# Changing an antibody Fv against a Nostoc TonB C-terminal domain-containing protein

Target sequence, possibly a single domain of the protein: MFDLTQHLEQLNFPSGFSGEIVFEFTLNKGRVGRVVLDEKASTLKDAVVVEKIKRSLLLWRVHPSTTGKVILTLHLHV

Starting antibody, heavy and light variable domains: VH: QVQLQQSGPEDVKPGASVKISCKASGYSITDEFTNWNWVKQSPGKGLEWLAHIFYDDDTDYNPSLKSRATLTVDKSSSTVYLELRSLTSEDSSVYYCARAYYRDSDYIMDYWGQGTTVTVSS VL: DIVMTQTPSSLPVSLGDQASISCRSSQSLSMSSGSNYLEWYLQKPGQSPKLLIYKVSNRFSGVPDRFSGSGSGTDFTLKISRVEAEDLGIYYCFQNYITSFTFGAGTKLELK

Predicted starting complex, target first:
């Protein structure tokens, strides 16, 4: 089990992107089930960057007792 | 092209178990962004989602199954299995397998098997 | 469980008619970000179900544009602008918002 920050640090992003990206996602018994971009709350909405993060989150695992909804705000400066 | 081929019809007695197979071809069953679903169709109740299983064997079951079901994946044969135990006449139905693929923030059931008829008769 | 209520249960039509099928969920299918997780499936006689529409209004690949979906929250509608013979069968709405996922009871689109 890896924390979320460590999991996401493995991603490489194209340079020249800066802003905030807000996701809402579900956890079902430690598995990310569904990841949705909050377009109103996000200042960075580039489709390539957004999709890359969504797919990474779908592979993230947390303790199996964890179920619920998560709001994730990422501050990206690359 | 993805195809899902299910095992043939089952005629069984109450209290027995059945194991239905769903073989995938034209697709890697180890794909991290898919899951496999089982859906029951009975004449009086329409369609009922039963369960799904992911590439890493993580599963969710409909509570209506009352712990009588087990989903498994055999990666070497690209086959998903549904085992149903302690069968009753209420289990007489057509059982579909369906692949769900991650697309646009949704897992959608884009390919379905042909269905397997299970008849439970005394 | 989220209960999905479809109306009508049977919808007799003539070819060329507009058809409208309603689906209501017992709970909102909306995430706070605004996306709604409601799908429509068609099962033609003797066939497996096929996906028509996902996330309320997105037509799946190969689905004719005479099919359109709308709605949000708890109220959803499928419309067929001009019914063709190939459209006959049973239509199901489906929520994949929260496990256990649930189907509506179905609407049979049939000739008068």
């Amino acid at each position: 089990m890896f924390d979320l920050t460590q999991h996401l640090e493995q991603l490489n992003f194209p340079s020249g992107f800066s802003g905030e990206i807000v996701f809402e996602f579900t956890l079902n018994k430690g598995r990310v089930g569904r990841v949705v971009l909050d377009e109103k709350a996000s200042t960075l909405k580039d489709a390539v960057v957004v999709e890359k993060i969504k797919r990474s989150l779908l592979l993230w695992r947390v303790h199996p007792s964890t179920t619920g909804k998560v709001i994730l705000t990422l501050h990206l400066h690359v | 092209q993805v195809q899902l081929q299910q095992s043939g019809p089952e005629d069984v007695k109450p209290g027995a178990s059945v194991k239905i197979s769903c073989k995938a071809s034209g697709y890697s069953i180890t794909d991290e962004f898919t899951n496999w679903n089982w859906v029951k169709q009975s004449p009086g109740k329409g369609l009922e989602w039963l369960a799904h299983i992911f590439y890493d064997d993580d599963t969710d079951y409909n509570p209506s199954l009352k712990s009588r079901a087990t989903l498994t994946v055999d990666k070497s044969s690209s086959t998903v299995y549904l085992e149903l135990r302690s069968l009753t006449s209420e289990d007489s139905s057509v059982y579909y397998c369906a692949r769900a693929y991650y697309r646009d923030s949704d897992y959608i059931m884009d390919y379905w098997g042909q269905g397997t008829t299970v008849t439970v008769s005394s | 469980d989220i209960v999905m209520t479809q109306t009508p249960s049977s919808l007799p039509v003539s070819l060329g008619d507009q058809a409208s099928i309603s689906c209501r969920s017992s709970q909102s299918l909306s995430m706070s970000s605004g996306s709604n997780y409601l799908e429509w499936y068609l099962q033609k006689p003797g066939q497996s179900p096929k996906l028509l529409i996902y996330k309320v209004s997105n037509r799946f690949s190969g689905v004719p544009d005479r099919f359109s979906g709308s709605g949000s929250g708890t109220d959803f509608t499928l419309k067929i602008s001009r019914v063709e013979a190939e459209d006959l069968g049973i239509y199901y709405c489906f929520q994949n918002y929260i496990t256990s996922f649930t189907f509506g009871a179905g609407t049979k689109l049939e000739l008068k």

Numbering is sequential along each chain and follows no antibody scheme. Antibody residues are labelled heavy or light.

The site on this Nostoc TonB C-terminal domain-containing protein combines strands, carrying E24, R31, R34 and V36, with a helical surface carrying K54, R55, L58 and L59. The heavy chain covers the helical surface and pairs aspartates with target K29, R31, R34 and R61, while the light chain lies against the strands.

All structures and outcomes here are computed predictions; no binding has been measured. Each trial alters the current lead, initially the starting antibody, and is compared with it.

1. The change is Y to G at light position 97, in CDR-L3, where tyrosine grazes target R34 and K69. Once glycine is in the sequence, predicted affinity is lower. No reliable bound arrangement emerges, so contacts cannot explain the loss, though glycine may loosen the loop.

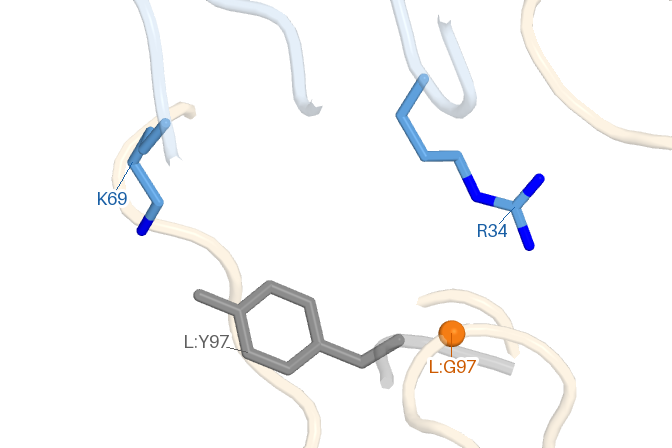
Light Y to G at position 97 beside target R34 and K69, with the old side chain gray, the new residue orange and target residues blue. Only one of the repeated predictions is pictured each time, with dashes for its possible hydrogen bonds; the discussion ignores those that don't recur across predictions.

2. This trial pairs F to D at heavy position 33 with Y to W at light position 37. The phenylalanine, in CDR-H1, rests against target R55, L58 and L59; the tyrosine, in CDR-L1, against R34. Carrying both changes, the antibody is predicted to bind more weakly than the current lead. Its placement is uncertain, and either the added charge or the added bulk could be responsible.

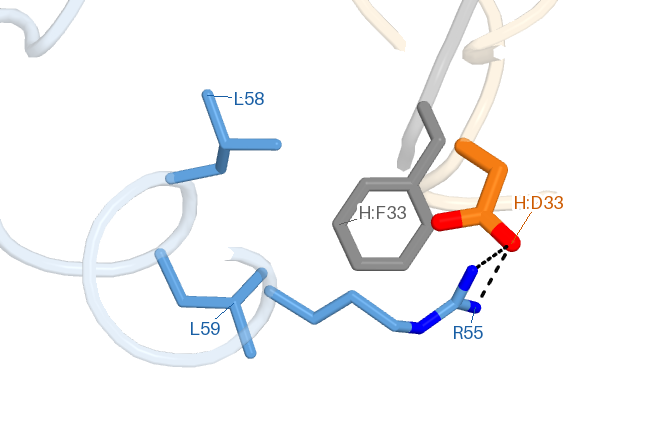
Heavy F to D at position 33, with target R55, L58 and L59.

3. The changes are Y to R at heavy position 107 and M to Y at light position 31. Heavy Y107, in CDR-H3, brushes target G33 and L58, while light M31, in CDR-L1, lies against E24, R34 and V36. The computed consequence for complex formation is a loss. No dependable geometry results, but arginine may suit this basic site poorly, or a rigid ring may fit less well than flexible methionine.

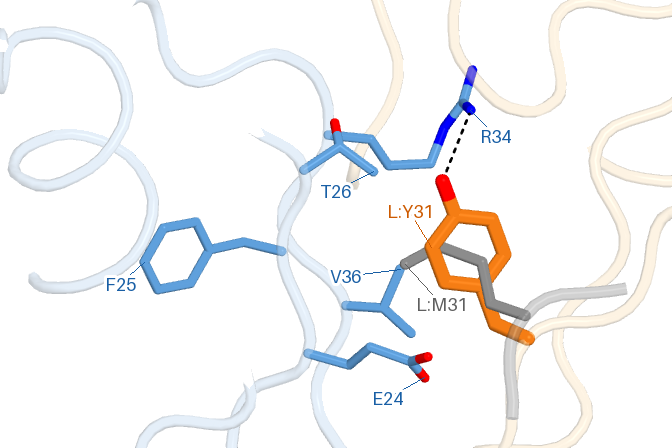
Light M to Y at position 31, with target E24, F25, T26, R34 and V36.

4. F to L at heavy position 33 accompanies N to S at light position 96. The first residue covers target R55, L58 and L59; the second, in CDR-L3, hydrogen-bonds through its backbone to R34. For predicted binding, the pair is about neutral and is not kept. Leucine only skims target R55 and L58, while serine retains the backbone bond. Light M31 shifts from target R34 toward T26 and K69, and heavy D60 loses its bond to N28, so gains and losses may cancel.

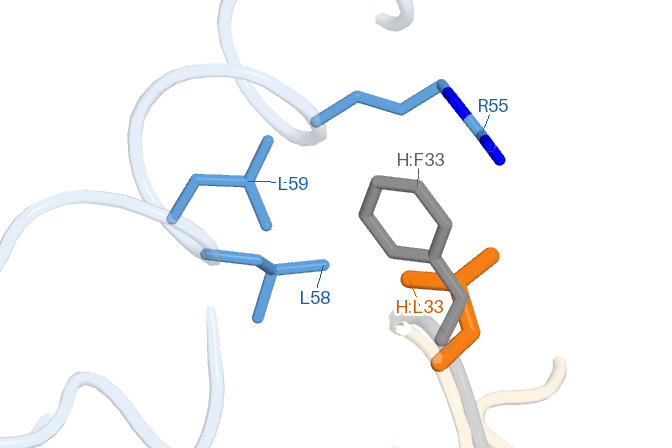
Heavy F to L at position 33, with target R55, L58 and L59.

5. F to D at heavy position 33 now comes alone, replacing the ring against target R55, L58 and L59. The predicted verdict is destabilizing for binding. The complex cannot be placed reliably; a likely cause is the cost of putting a carboxylate beside leucines, even with an arginine nearby.

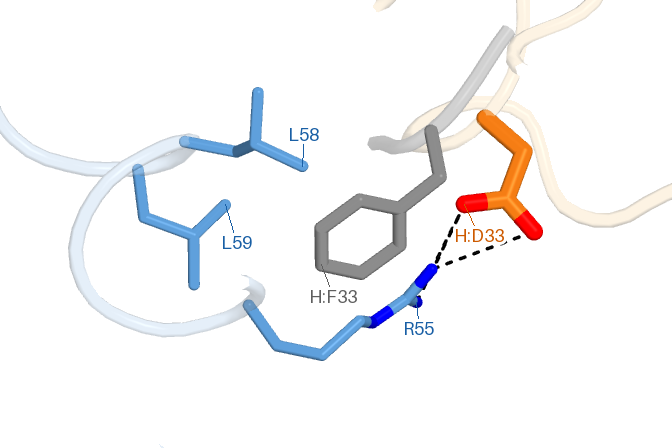
Heavy F to D at position 33, beside target R55, L58 and L59.

6. Y to F at light position 37 removes the hydroxyl from a ring lying against target R34. What this produces is much tighter predicted binding, and the variant becomes the current lead. The ring now touches target V36 too, as does light S35, and heavy Y102 reaches E51. Losing the polar hydroxyl probably lets the ring settle against the nonpolar valine.

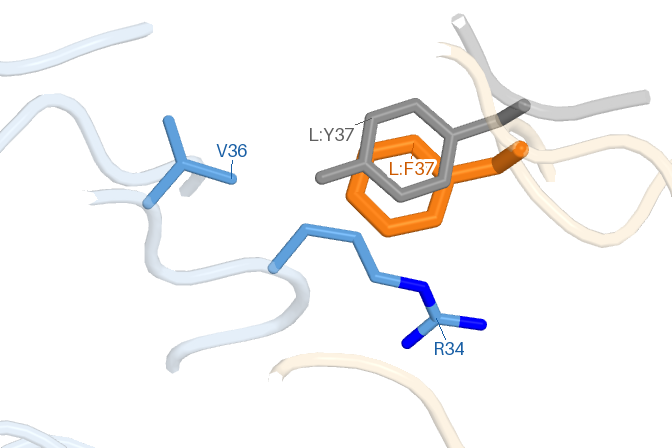
Light Y to F at position 37, with target R34 and V36.

7. F to W at heavy position 33 enlarges the ring covering target R55, L58 and L59. Once tryptophan is present, affinity is expected to be lower. It touches the same residues, and light Y97 gains contact with target T26, so the contacts leave the loss unexplained.

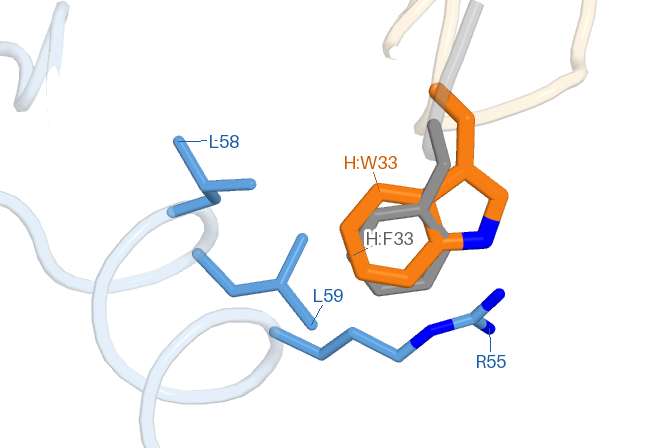
Heavy F to W at position 33, with target R55, L58 and L59.

8. F to S at heavy position 54, in CDR-H2, removes a ring resting on target R31. Carrying serine, the antibody forms a modelled interaction that roughly matches that of the current lead, which stays in place. Serine hardly reaches the arginine, suggesting that the ring's contact contributes little.

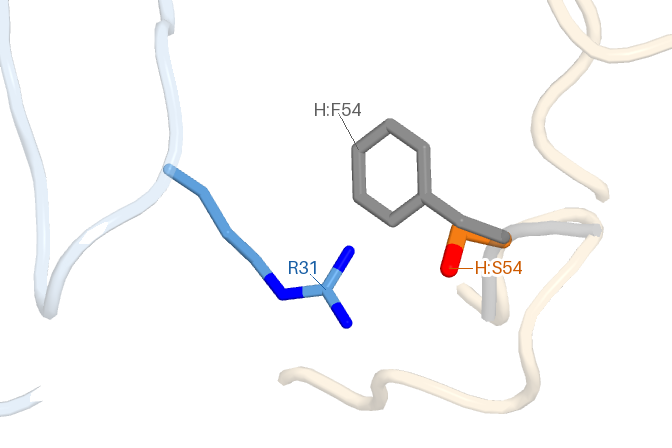
Heavy F to S at position 54, with target R31.

9. The change is Y to H at heavy position 102, in CDR-H3, where tyrosine touches target E51, R55 and L58. The predicted consequence is a gain in binding, and histidine is carried forward. It stays against target L58 and hydrogen-bonds to the backbone of G33. Heavy Y101 gains a bond to target R55, and the backbone of heavy D104 to K54, while heavy S105 trades its K54 bond for backbone pairing with V35. The smaller, polar ring may let the loop fit the target strand more closely.

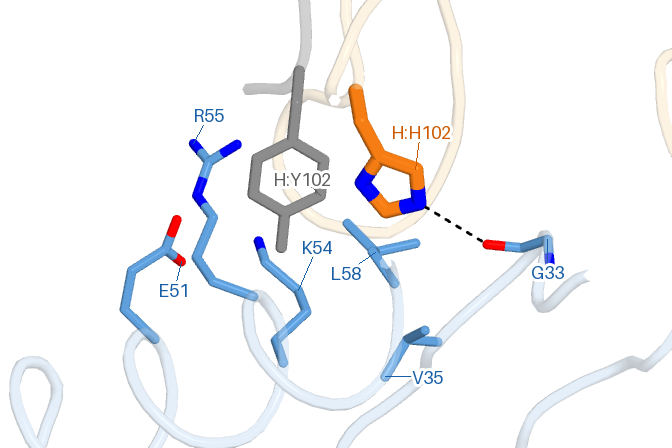
Heavy Y to H at position 102, with target G33, V35, E51, K54, R55 and L58.

10. F to Y at heavy position 33 comes with M to G at light position 31. The phenylalanine touches target R55, L58 and L59, and the methionine E24, R34 and V36. For predicted binding, the pair is strongly detrimental. Tyrosine misses target L59 and glycine makes no lasting contact; heavy S105 also loses a bond to V35, and light S33 one to E24. Lost packing plausibly matters, but neither change is isolated.

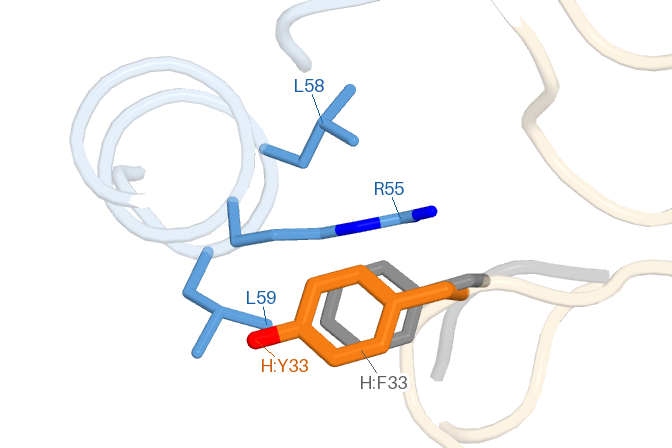
Heavy F to Y at position 33, with target R55, L58 and L59.

11. The changes are Y to N at heavy position 101, in CDR-H3, and T to E at light position 99, in CDR-L3. The tyrosine hydrogen-bonds to target R55; the threonine has no consistent partner. The computed verdict is destabilizing for binding. Glutamate bonds to target N28, but asparagine loses R55, and light Y97 replaces light S32 in bonding to K69. The new bonds may not repay those lost.

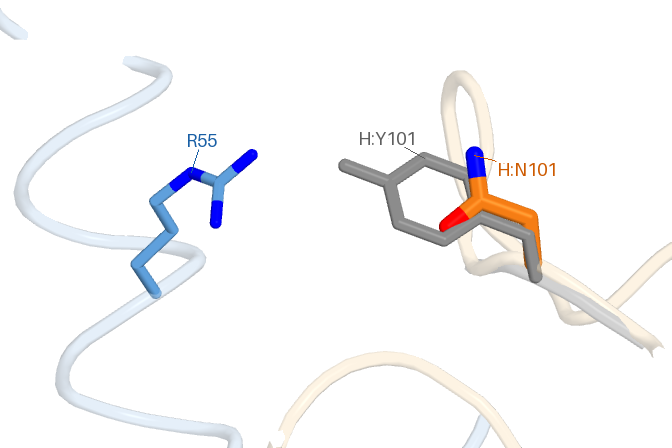
Heavy Y to N at position 101, with target R55.

12. S to G at heavy position 105 joins T to S at light position 99. Heavy S105, in CDR-H3, bonds to the backbone of target V35 through both its backbone and its hydroxyl, while light T99 has no regular contact. What the pair produces is weaker predicted binding. Glycine keeps only the backbone pairing, and light S99 just grazes target N28. Heavy-chain hydrogen bonds to target K54, R55 and R61 also disappear, so the hydroxyl may help position the loop, although the light change could contribute.

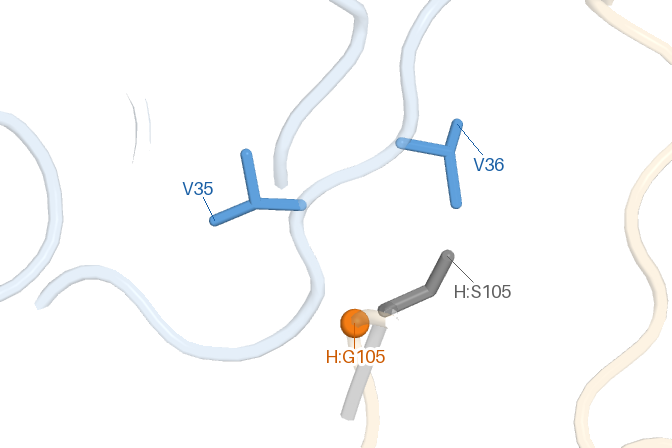
Heavy S to G at position 105, with target V35 and V36.

13. This trial combines F to Y at heavy position 33, against the target helix, with M to E at light position 31, against target E24, R34 and V36. Once both are present, predicted affinity is far lower. No trustworthy arrangement emerges. Glutamate might be repelled by target E24, but the tyrosine, shared with trial 10, could also be to blame.

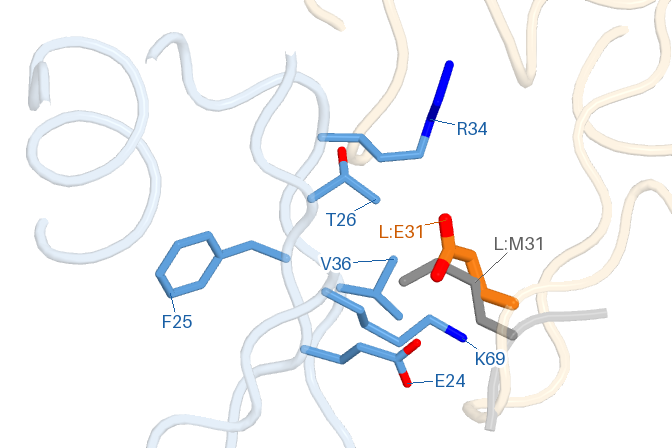
Light M to E at position 31, with target E24, F25, T26, R34, V36 and K69.

14. The changes are S to T at light position 33 and N to Q at light position 96. The serine, in CDR-L1, hydrogen-bonds to target E24 and touches D38; the asparagine's backbone bonds to R34. Carrying both, the antibody forms a stronger predicted interaction and becomes the current lead. Both backbone bonds persist, while threonine gives up the side-chain bond to target E24 and reaches V36. Light I98 gains target T26 and G68, whereas light S35 loses V36 and light Y97 loses R34. Better nonpolar packing may explain the gain, which belongs to the pair.

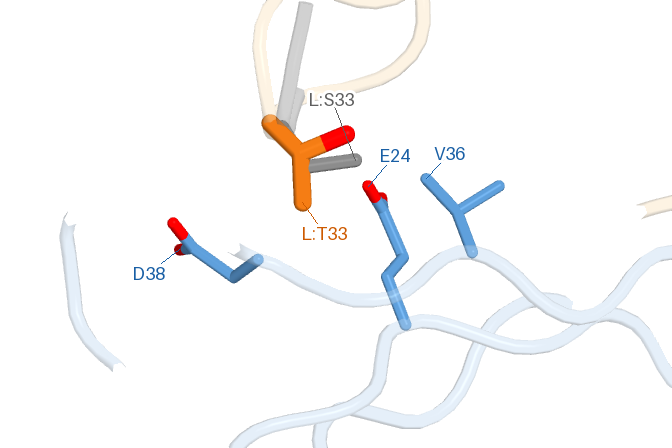
Light S to T at position 33, with target E24, V36 and D38.

15. F to L at heavy position 54 comes with D to E at heavy position 56, both in CDR-H2. The ring rests on target R31, and the aspartate forms salt bridges with R31 and R61. The modelled consequence is a large loss of binding. Leucine still touches target R31, but glutamate bridges only to R61. Since serine is tolerated at heavy position 54, the longer acid is the likelier cause, though it is not tested alone.

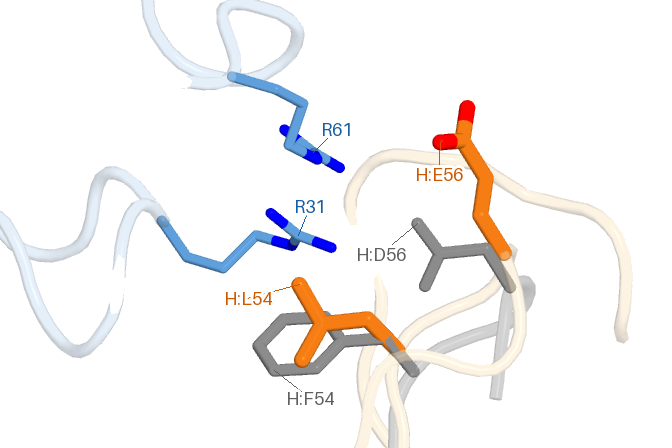
Heavy D to E at position 56 and F to L at position 54, with target R31 and R61.

16. Y to F at heavy position 107 alters a ring that skims target V32, G33 and L58. For predicted binding, the change is about neutral and is not kept. Phenylalanine sits more firmly against target G33 and L58, apparently without adding much.

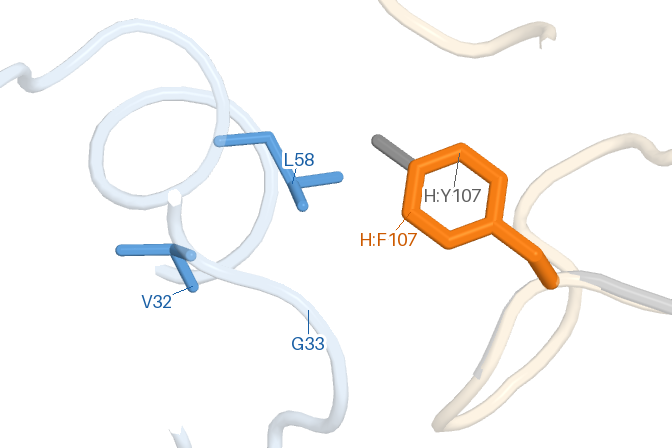
Heavy Y to F at position 107, with target V32, G33 and L58.

The best design is the lead from trial 14, predicted to bind far better than the starting antibody. It carries Y to H at heavy position 102, with S to T at light position 33, Y to F at light position 37 and N to Q at light position 96.

Final sequence: VH: QVQLQQSGPEDVKPGASVKISCKASGYSITDEFTNWNWVKQSPGKGLEWLAHIFYDDDTDYNPSLKSRATLTVDKSSSTVYLELRSLTSEDSSVYYCARAYHRDSDYIMDYWGQGTTVTVSS VL: DIVMTQTPSSLPVSLGDQASISCRSSQSLSMSTGSNFLEWYLQKPGQSPKLLIYKVSNRFSGVPDRFSGSGSGTDFTLKISRVEAEDLGIYYCFQQYITSFTFGAGTKLELK

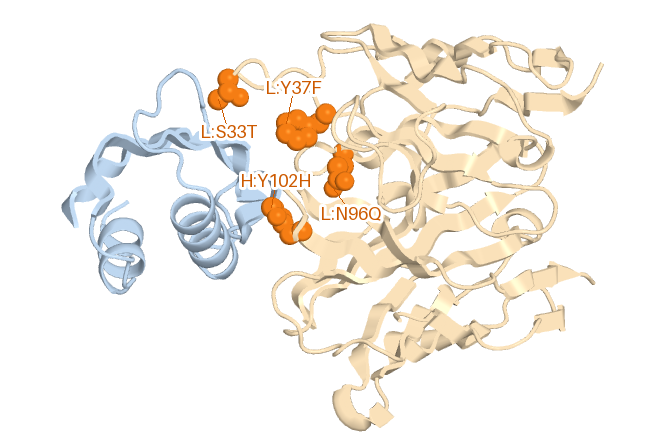
The whole final complex, with the target pale blue, the antibody pale orange and side chains that differ from the start as orange spheres.

Over the target's strands, the predictions favor nonpolar packing around R34 and V36: phenylalanine at light position 37, methionine retained at light position 31, and light T33 together with light Q96. In CDR-H3 they favor compact polar residues, heavy H102 and S105, that hydrogen-bond to the target backbone at G33 and V35. Against target L58 and L59 they favor a moderately sized hydrophobic residue such as heavy F33. The target's basic residues are met by aspartates at heavy positions 56, 58, 60 and 106, with heavy D56 bridging both R31 and R61.

The predictions disfavor aspartate or tryptophan at heavy position 33 and glycine at light position 97. Less certainly, because the changes come in pairs, they argue against replacing light M31 or heavy Y101, adding a hydroxyl to heavy F33, removing that of heavy S105, or lengthening heavy D56.